The target is the sulfurtransferase TusA.

Target sequence: MTENENIKPKLLVDCVGLYCPIPIFNTATEMEKLMPGEVLEMVTGDPAAVQDIPRWAKRAGHKLIKLFKEGEQFHFLIQKG

Starting nanobody, numbered sequentially rather than by an antibody scheme: DVQLVESGGGLVQPGGSLRLSCAASGFTSSINFMSWFRQAPGKEREFIGAILIKNGITYYADSEKGRFTISRDNSKNTLYLQMNSLRPEDTAVYYCAAYVRLSLNPHGYIEYWGQGTLVTVSS

Predicted complex (target, then binder):
């Protein structure tokens, strides 16, 4: 797993305290700043994002690399496609 | 400023179809996203779906299960909601929303809302 420790997001999108549909909009907007292959991290406490973000990423042509919970917050690592 | 006007609502029998329109005017080139919501009497406003203006990618709430389609006319700044196989529980006021990103608030949007159009599904 040493290769996974080199996953360094280019950009952090802070969506703590935001709710559907805003985390999707913020993630989509900031993803436009990245080049294909670069990784965005988004963090939110909205449990709806657990279903919404992977679905959005697939439709947008991006790849969800990792989804994990730390405290009350969900973290999404999404690679631009 | 952005102004939104919904239209196309009305009375339709179960199983019928309607196409709602949302005409956007004003500083429409600044719009990042548009979306549809609905609110039935006594219920909270419900997200239906959204479209990214720049690339046309759409996203839908699971509850509509493929009965609704969002599209946009690039030449007219008009957002559409095609609703098929309508049921009485689809009765609601349908709202169009547009989202403009503030340059001073990179994590937020100014939300513009229409006044809504009533859809009644009844036999």
């Amino acid at each position: 797993m040493t290769e996974n420790e080199n996953i360094k997001p280019k950009l952090l999108v802070d969506c703590v305290g935001l709710y559907c549909p805003i985390p999707i909009f913020n993630t989509a907007t900031e993803m436009e700043k990245l080049m294909p292959g670069e990784v965005l991290e988004m963090v939110t406490g909205d449990p709806a994002a657990v279903q919404d973000i992977p679905r959005w990423a697939k439709r947008a042509g991006h790849k969800l690399i990792k989804l994990f919970k730390e405290g009350e917050q969900f973290h999404f690592l999404i690679q631009k496609g | 400023d952005v102004q939104l006007v919904e239209s196309g609502g009305g009375l339709v029998q179960p199983g019928g179809s309607l196409r709602l329109s949302c005409a956007a005017s004003g500083f429409t080139s600044s719009i990042n996203f548009m979306s549809w919501f609905r609110q039935a009497p006594g219920k909270e406003r419900e997200f239906i779906g959204a479209i990214l203006i720049k690339n046309g990618i759409t996203y839908y709430a699971d509850s509509e299960k493929g009965r609704f389609t969002i599209s946009r006319d690039n030449s007219k700044n008009t957002l559409y909601l095609q609703m098929n196989s309508l049921r009485p529980e689809d009765t609601a006021v349908y709202y169009c929303a547009a989202y403009v990103r503030l340059s001073l608030n990179p994590h937020g949007y100014i939300e513009y809302w229409g006044q809504g159009t009533l859809v009644t599904v009844s036999s």

All structures and outcomes here are computed predictions, plausible but untested by experiment.

Problem: The binder's Phe33, in CDR1, rests against the target's Phe25. What does the swap F33Y do?

Solution: It makes no real difference to the prediction, and the starting design remains the reference. Tyr33 keeps the packing and adds hydrogen bonds to the target's Thr29 and the backbone of Phe25. These bonds may only repay the cost of taking the hydroxyl out of water.

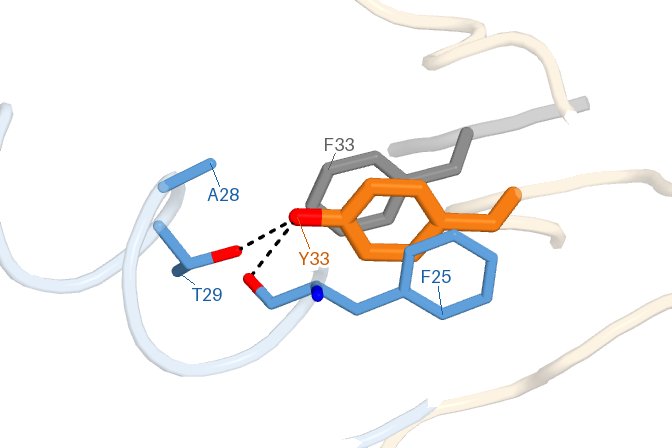
F33Y beside the target's Phe25, Ala28 and Thr29, with the old side chain gray, the new one orange and target residues blue. These views use one predicted model apiece and draw its polar contacts as dashes; the text counts only contacts that most of the models share.

Problem: In CDR3, the binder's Tyr109 touches the target's Ile22. How does Y109W fare?

Solution: This design comes out ahead in the prediction and becomes the reference. Trp109 still touches the target's Ile22, now reaches Phe25, and hydrogen-bonds to Asn26. The larger ring probably helps by covering more of this hydrophobic helix face while offering an NH to a polar neighbor.

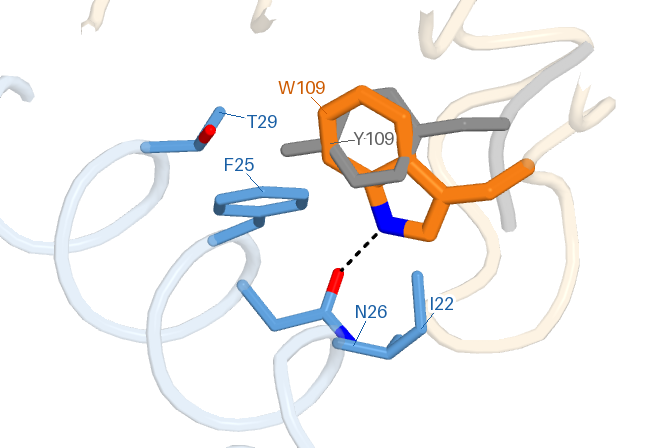
Y109W with the target's Ile22, Phe25, Asn26 and Thr29.

Problem: The binder's Phe33 now touches the target's Phe25 and Ala28. In CDR3, Pro106 hydrogen-bonds through its backbone to the target's Asn26, while His107 meets the target's Leu18 and Val16 backbone. What follows from F33M, P106H and H107W together?

Solution: The combination is predicted to be harmful and is dropped. The binder cannot be placed reliably on the target, so there are no new contacts to interpret, and no single swap can be blamed.

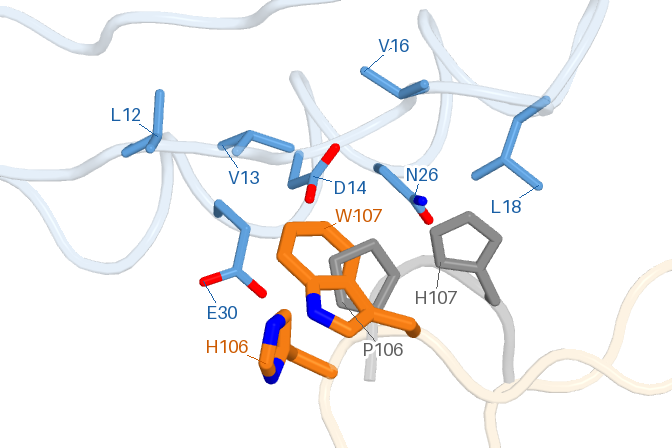
H107W and P106H near the target's Asp14, Val16, Leu18 and Asn26.

Problem: F33I puts a branched aliphatic side chain where the binder's ring meets the target's Phe25 and Ala28. How does it compare?

Solution: It comes out behind in the prediction, so Phe33 stays. Ile33 touches the target's Phe25 but not Ala28. The binder's Tyr99 also loses the target's Phe25, and its Arg101 loses a salt bridge to the target's Glu30. Since tyrosine is tolerated here, a flat ring seems to matter more than hydrophobicity alone.

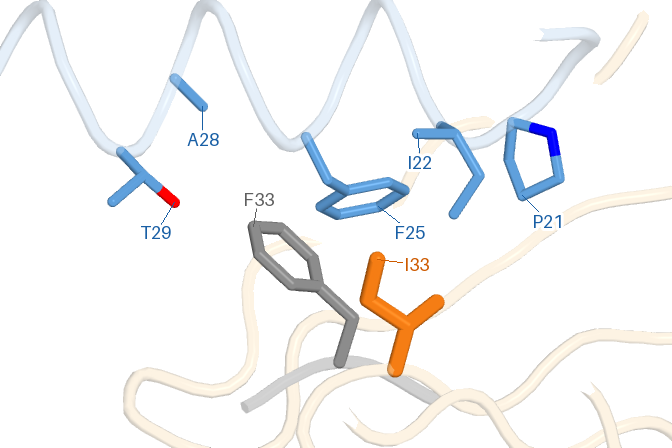
F33I facing the target's Phe25, Ala28 and Thr29.

Problem: The binder's Phe33 lies on the target's Phe25 and Ala28, and its Pro106 backbone bonds to the target's Asn26. What happens with F33R and P106Q?

Solution: The design falls far behind in the prediction, with no dependable bound arrangement, and is discarded. A charge beside a hydrophobic patch and a loop deprived of its rigid proline are both plausible causes, but their effects cannot be separated.

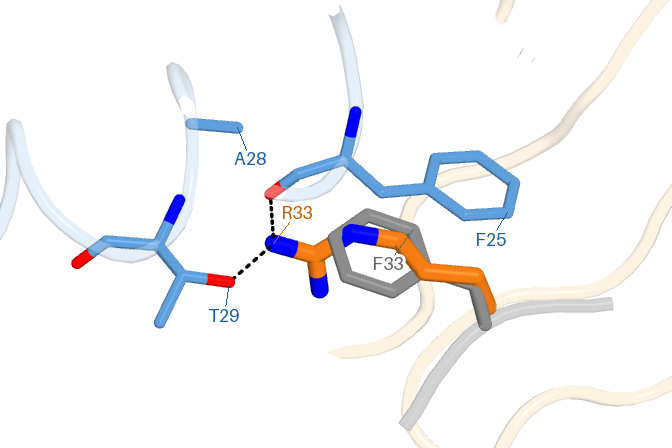
F33R with the target's Phe25, Ala28 and Thr29.

Problem: The binder's Ile57, in CDR2, has no lasting contact with the target. What is the effect of I57F?

Solution: The swap is predicted to be helpful and joins the reference. Phe57 lies against the target's Trp56, Arg59 and Ala60. Its ring apparently reaches a helical surface that isoleucine misses, outweighing losses elsewhere, including the salt bridge from the binder's Asp62 to the target's Arg55.

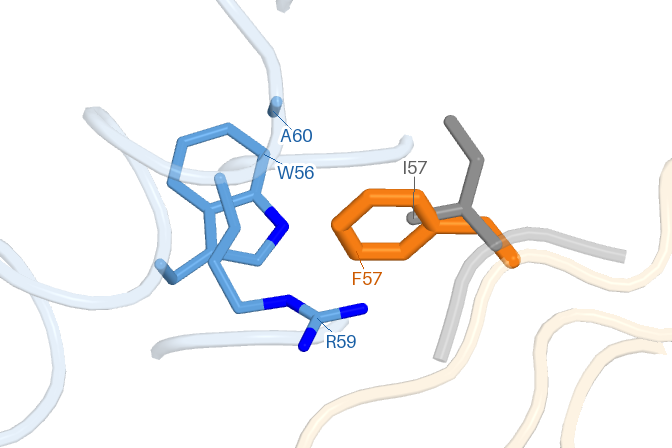
I57F beside the target's Trp56, Arg59 and Ala60.

Problem: The binder's Pro106 now touches the target's Val13 and retains its backbone bond to the target's Asn26. What does P106D do by itself?

Solution: It is predicted to be very harmful, and proline is kept. Asp106 makes no consistent contact, and the binder's His107 loses a hydrogen bond to the target's Asp14 backbone. Proline may hold CDR3 in a shape that fits, and a carboxylate may be unwelcome near the target's acidic residues.

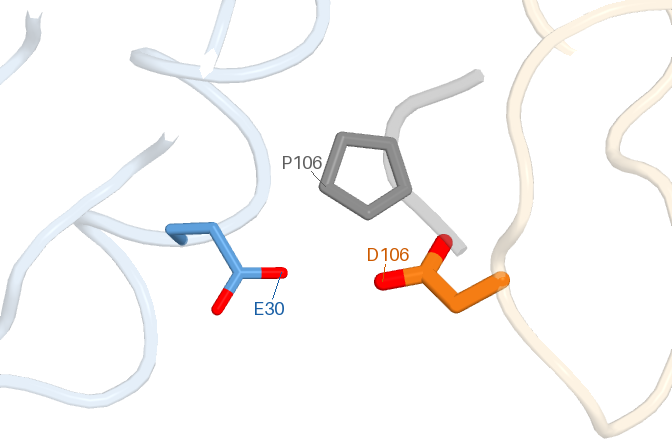
P106D near the target's Glu30, with the old binder overlaid on the new pose.

Problem: The binder's Tyr59, in CDR2, nestles among the target's Ile24, Asp52, Arg55 and Trp56, hydrogen-bonding to the side chain and backbone of Asp52. Arg101, in CDR3, pairs with the target's Glu30. How do Y59R and R101Y fare?

Solution: Together they come out far behind in the prediction, and neither is kept. No trustworthy complex emerges. Removing a closely fitted ring, a salt bridge or both could account for this.

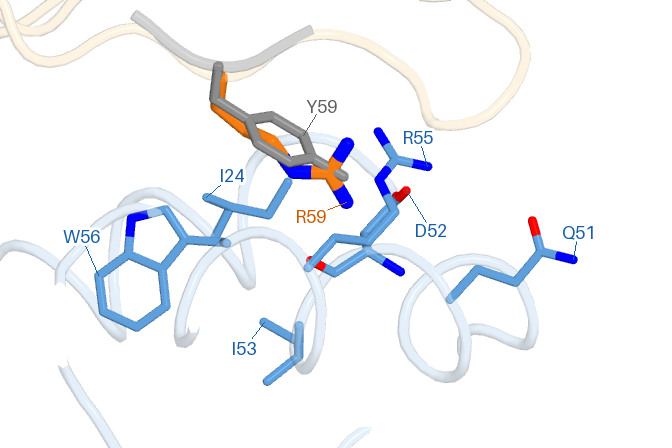
Y59R overlaid on the earlier design's pose, near the target's Ile24, Asp52, Arg55 and Trp56.

Problem: Y59E puts an acid in place of the binder's tyrosine among the target's Ile24, Asp52, Arg55 and Trp56. What is the result?

Solution: The predicted harm is large, so the reference stands. Glu59 forms salt bridges with the target's Arg55 and Arg59 and touches Ile24 and Phe25, but gives up Asp52 and Trp56. The binder's Tyr99 and Trp109 also come off the target's Phe25. New charge pairs seem a poor substitute for tyrosine's packing and hydrogen bonds.

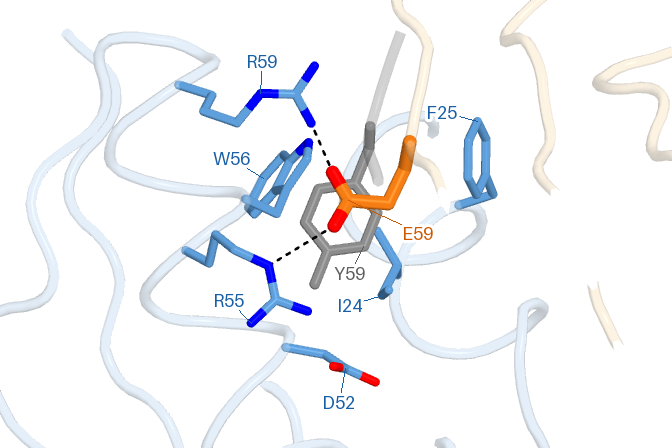
Y59E among the target's Ile24, Asp52, Arg55, Trp56 and Arg59.

Problem: In the binder's CDR3, Val100 has no regular target partner and Leu104 only grazes the target's Glu30. What do V100R and L104S do?

Solution: The pair is predicted to be helpful, giving a new reference. Neither position gains a contact, though the binder's Asp62 regains its salt bridge to the target's Arg55 and its Arg101 now touches the target's Thr29. Local contacts do not explain the gain, which may be indirect and could come from either swap.

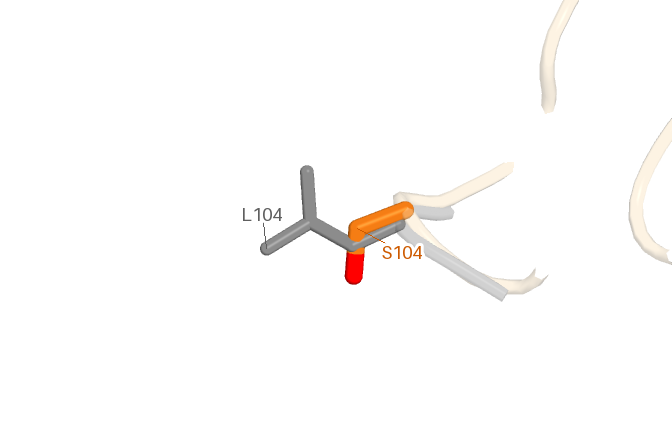
L104S, with no target residue near enough to draw.

Problem: The binder's His107 leans on the target's Leu18 and hydrogen-bonds to the backbone of its Asp14. How does H107R compare?

Solution: It comes out level in the prediction, and histidine stays. Arg107 keeps both contacts, adding a salt bridge to the target's Asp14 and a bond to its Val16 backbone. The cost of ordering and desolvating a long, charged side chain may cancel those gains.

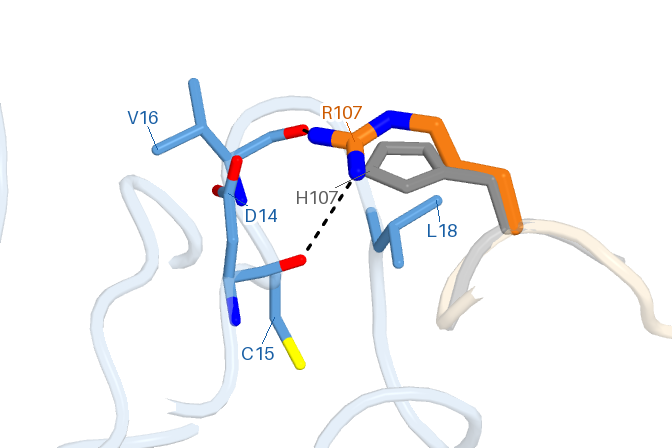
H107R with the target's Asp14, Cys15, Val16 and Leu18.

Problem: The binder's Tyr59 bonds to the target's Asp52 amid Ile24, Arg55 and Trp56, while its Pro106 meets the target's Val13 and Asn26. What comes of Y59W with P106T?

Solution: The prediction puts this design behind, and it is set aside. Trp59 touches the target's Ile24, Phe25 and Trp56 but makes no bond to Asp52. Thr106 keeps the backbone bond to the target's Asn26 and adds one to its Asp14 backbone. The missing tyrosine hydroxyl is a likely cost, although losing proline may also contribute.

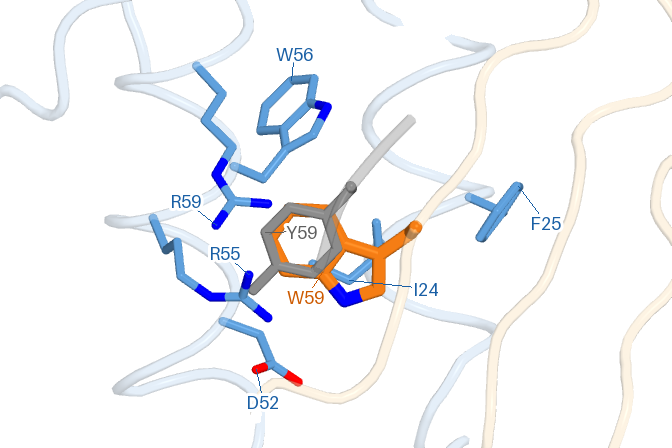
Y59W among the target's Ile24, Phe25, Asp52 and Trp56.

Problem: The binder's Phe33 touches the target's Phe25, and its Phe57 covers the target's Trp56, Arg59 and Ala60. How does a design with F33V and F57D do?

Solution: It comes out far behind in the prediction, so both rings remain. Val33 still reaches the target's Phe25, but Asp57 finds no stable partner, even with the target's Arg59 in that patch. As with F33I, the binder's Tyr99 loses the target's Phe25. Lost aromatic packing at either site could be responsible.

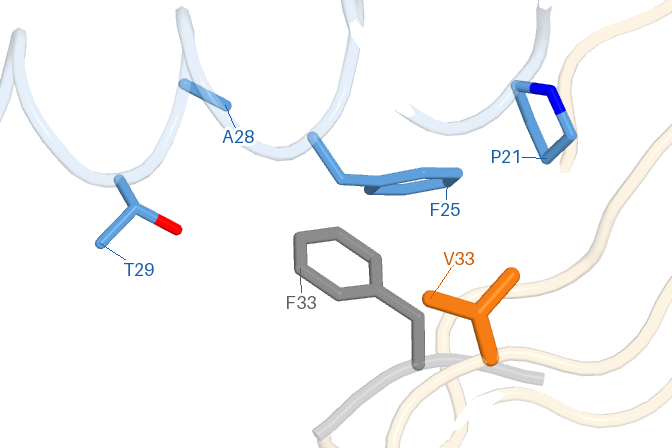
F33V near the target's Pro21, Phe25, Ala28 and Thr29.

Problem: The binder's Lys54, in CDR2, pairs with the target's Glu32. In CDR3, Tyr99 sits against the target's Pro21, Ile22 and Phe25, and His107 meets the target's Asp14 and Leu18. What do K54H, Y99S and H107K do?

Solution: They are predicted to be very harmful and are not carried forward. The binder's position becomes uncertain. Serine probably leaves a gap over the hydrophobic patch, but the other swaps, one of which removes a salt-bridging lysine, may share the blame.

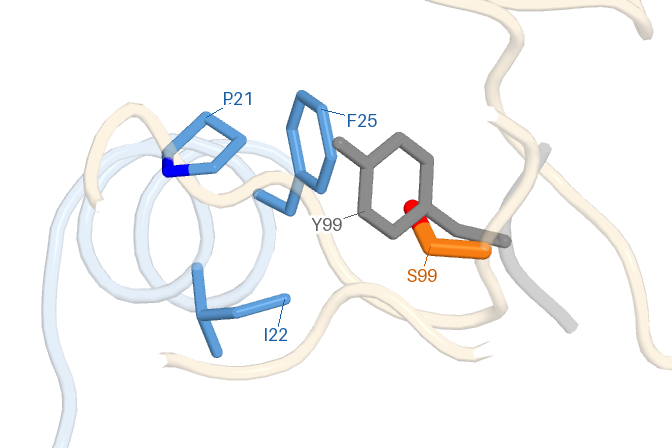
Y99S overlaid on the earlier design's pose, with the target's Pro21, Ile22 and Phe25.

Problem: Y99R changes only the binder residue facing the target's Pro21, Ile22 and Phe25. Where does this design land?

Solution: It lands far behind in the prediction, and Tyr99 is retained. No convincing bound pose is found. This swap isolates the position and suggests that a long, charged side chain cannot stand in for a ring on such a nonpolar surface.

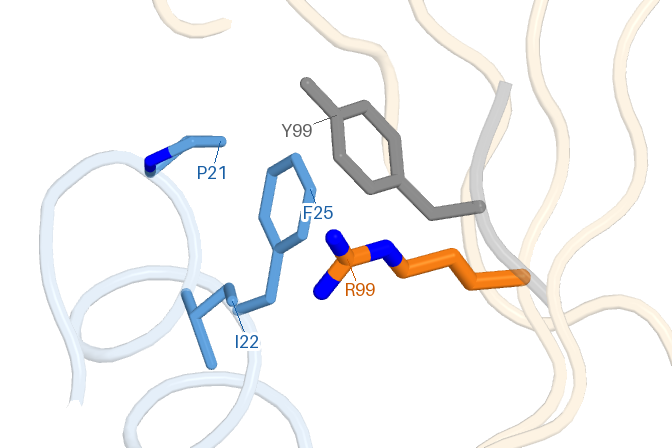
Y99R beside the target's Pro21, Ile22 and Phe25.

Problem: The binder's Thr28, in CDR1, makes no persistent contact. In CDR2, Ala50 touches the target's Phe25 and Leu52 just brushes the target's Glu32. What is the effect of T28I, A50T and L52S?

Solution: The design comes out ahead in the prediction, and all three swaps enter the reference. Thr50 stays against the target's Phe25, Ile28 and Ser52 have no firm target partner, and the binder's Pro106 gains contact with the target's Asp14. Threonine might fill space better than alanine, but the contacts give no clear explanation and no swap is isolated.

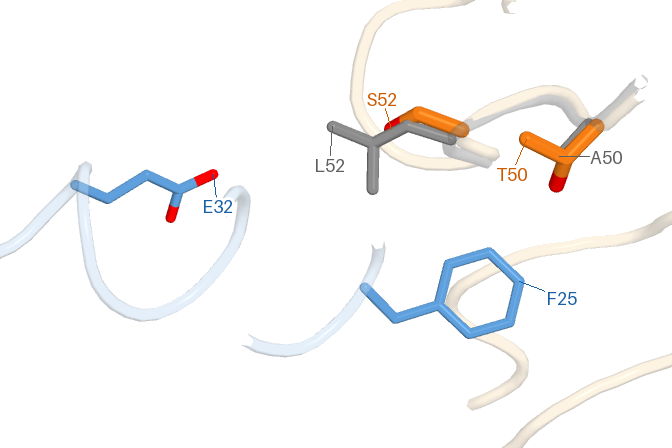
A50T and L52S with the target's Phe25 and Glu32.

Problem: The binder's Thr50 and His107 touch the target's Phe25 and Leu18 respectively, while Gly108, in CDR3, has no settled contact. How do T50A, H107R and G108D fare?

Solution: They are predicted to be harmless but bring no gain, so the reference is unchanged. Ala50 still touches the target's Phe25, and Asp108 finds no partner. Arg107 again forms a salt bridge to the target's Asp14 and bonds to the backbones of Asp14 and Val16. Extra polar contacts here appear to be worth little.

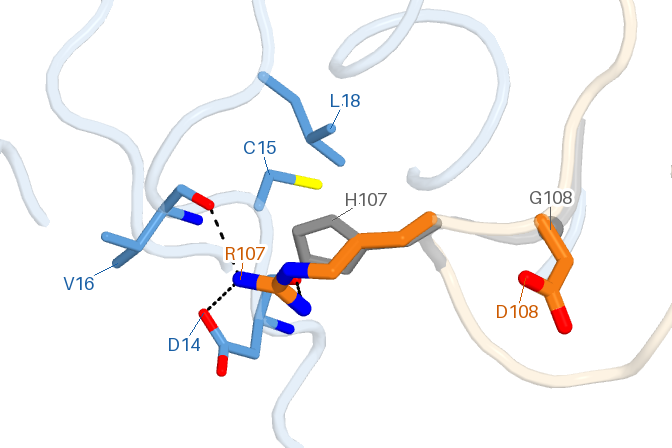
H107R and G108D near the target's Asp14, Cys15, Val16 and Leu18.

Problem: The binder's Ser35, in CDR1, skims the target's Pro21 and Phe25. In CDR3, Tyr99 covers those residues and Ile22, while Arg101 meets the target's Thr29 and Glu30. What happens with S35N, Y99D and R101K?

Solution: The prediction shows severe harm, and the swaps are dropped. The complex is too uncertain for contacts to be read. A charge in place of Tyr99 is a reasonable suspect given Y99R, though the other swaps are not cleared.

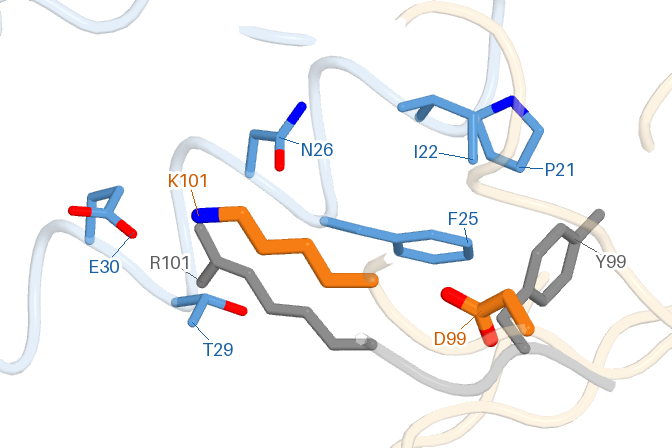
Y99D and R101K overlaid on the earlier design's pose, with the target's Pro21, Ile22, Phe25 and Glu30.

Problem: The binder's Thr50 touches the target's Phe25. In CDR3, Gly108 lacks a regular partner and Glu111 lightly contacts the target's Ile22. What do T50A, G108D and E111P do?

Solution: The design ties with the reference in the prediction and is not adopted. Ala50 keeps contact with the target's Phe25, while Asp108 and Pro111 make no sustained contact. These positions seem tolerant, unless opposing effects cancel.

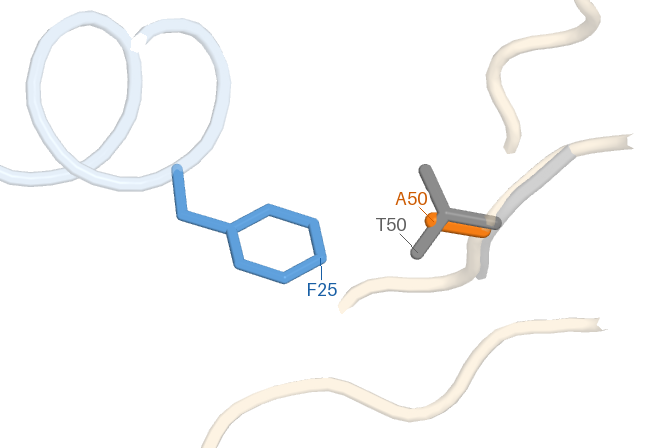
T50A beside the target's Phe25.

The best design overall carries T28I, A50T, L52S, I57F, V100R, L104S and Y109W. It comes out far ahead of the start in the prediction, with a confidently modelled interface.

Its sequence: DVQLVESGGGLVQPGGSLRLSCAASGFISSINFMSWFRQAPGKEREFIGTISIKNGFTYYADSEKGRFTISRDNSKNTLYLQMNSLRPEDTAVYYCAAYRRLSSNPHGWIEYWGQGTLVTVSS

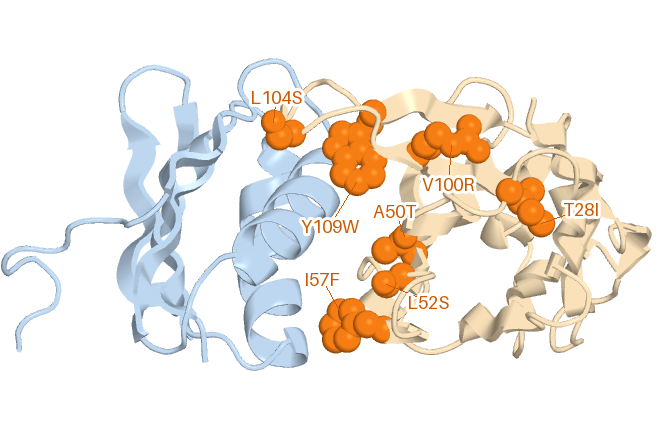
The whole final complex, with the target pale blue, the binder pale orange and side chains that differ from the start as orange spheres.

Against TusA, the predictions favor aromatic side chains on two helical surfaces. The target's Pro21, Ile22 and Phe25 are best covered by phenylalanine or tyrosine at binder position 33, tyrosine at 99 and tryptophan at 109, which also bonds to the target's Asn26. The binder's framework residues Phe37 and Phe47, never varied, and a small residue at 50 complete this patch. On the second surface, the favored binder residues are Phe57, against the target's Trp56, Arg59 and Ala60, and Tyr59, which combines packing with hydrogen bonds to the target's Asp52.

Around this core, the favored binder keeps Pro106, and its Lys54, Asp62 and Arg101 form salt bridges to the target's Glu32, Arg55 and Glu30 respectively, though their separate value is untested. Binder position 107 accepts histidine or arginine. The predictions disfavor an aliphatic residue at 33, a charge at 59 or 99 and aspartate at 106, and they give no support to trading a well-fitted ring for extra salt bridges.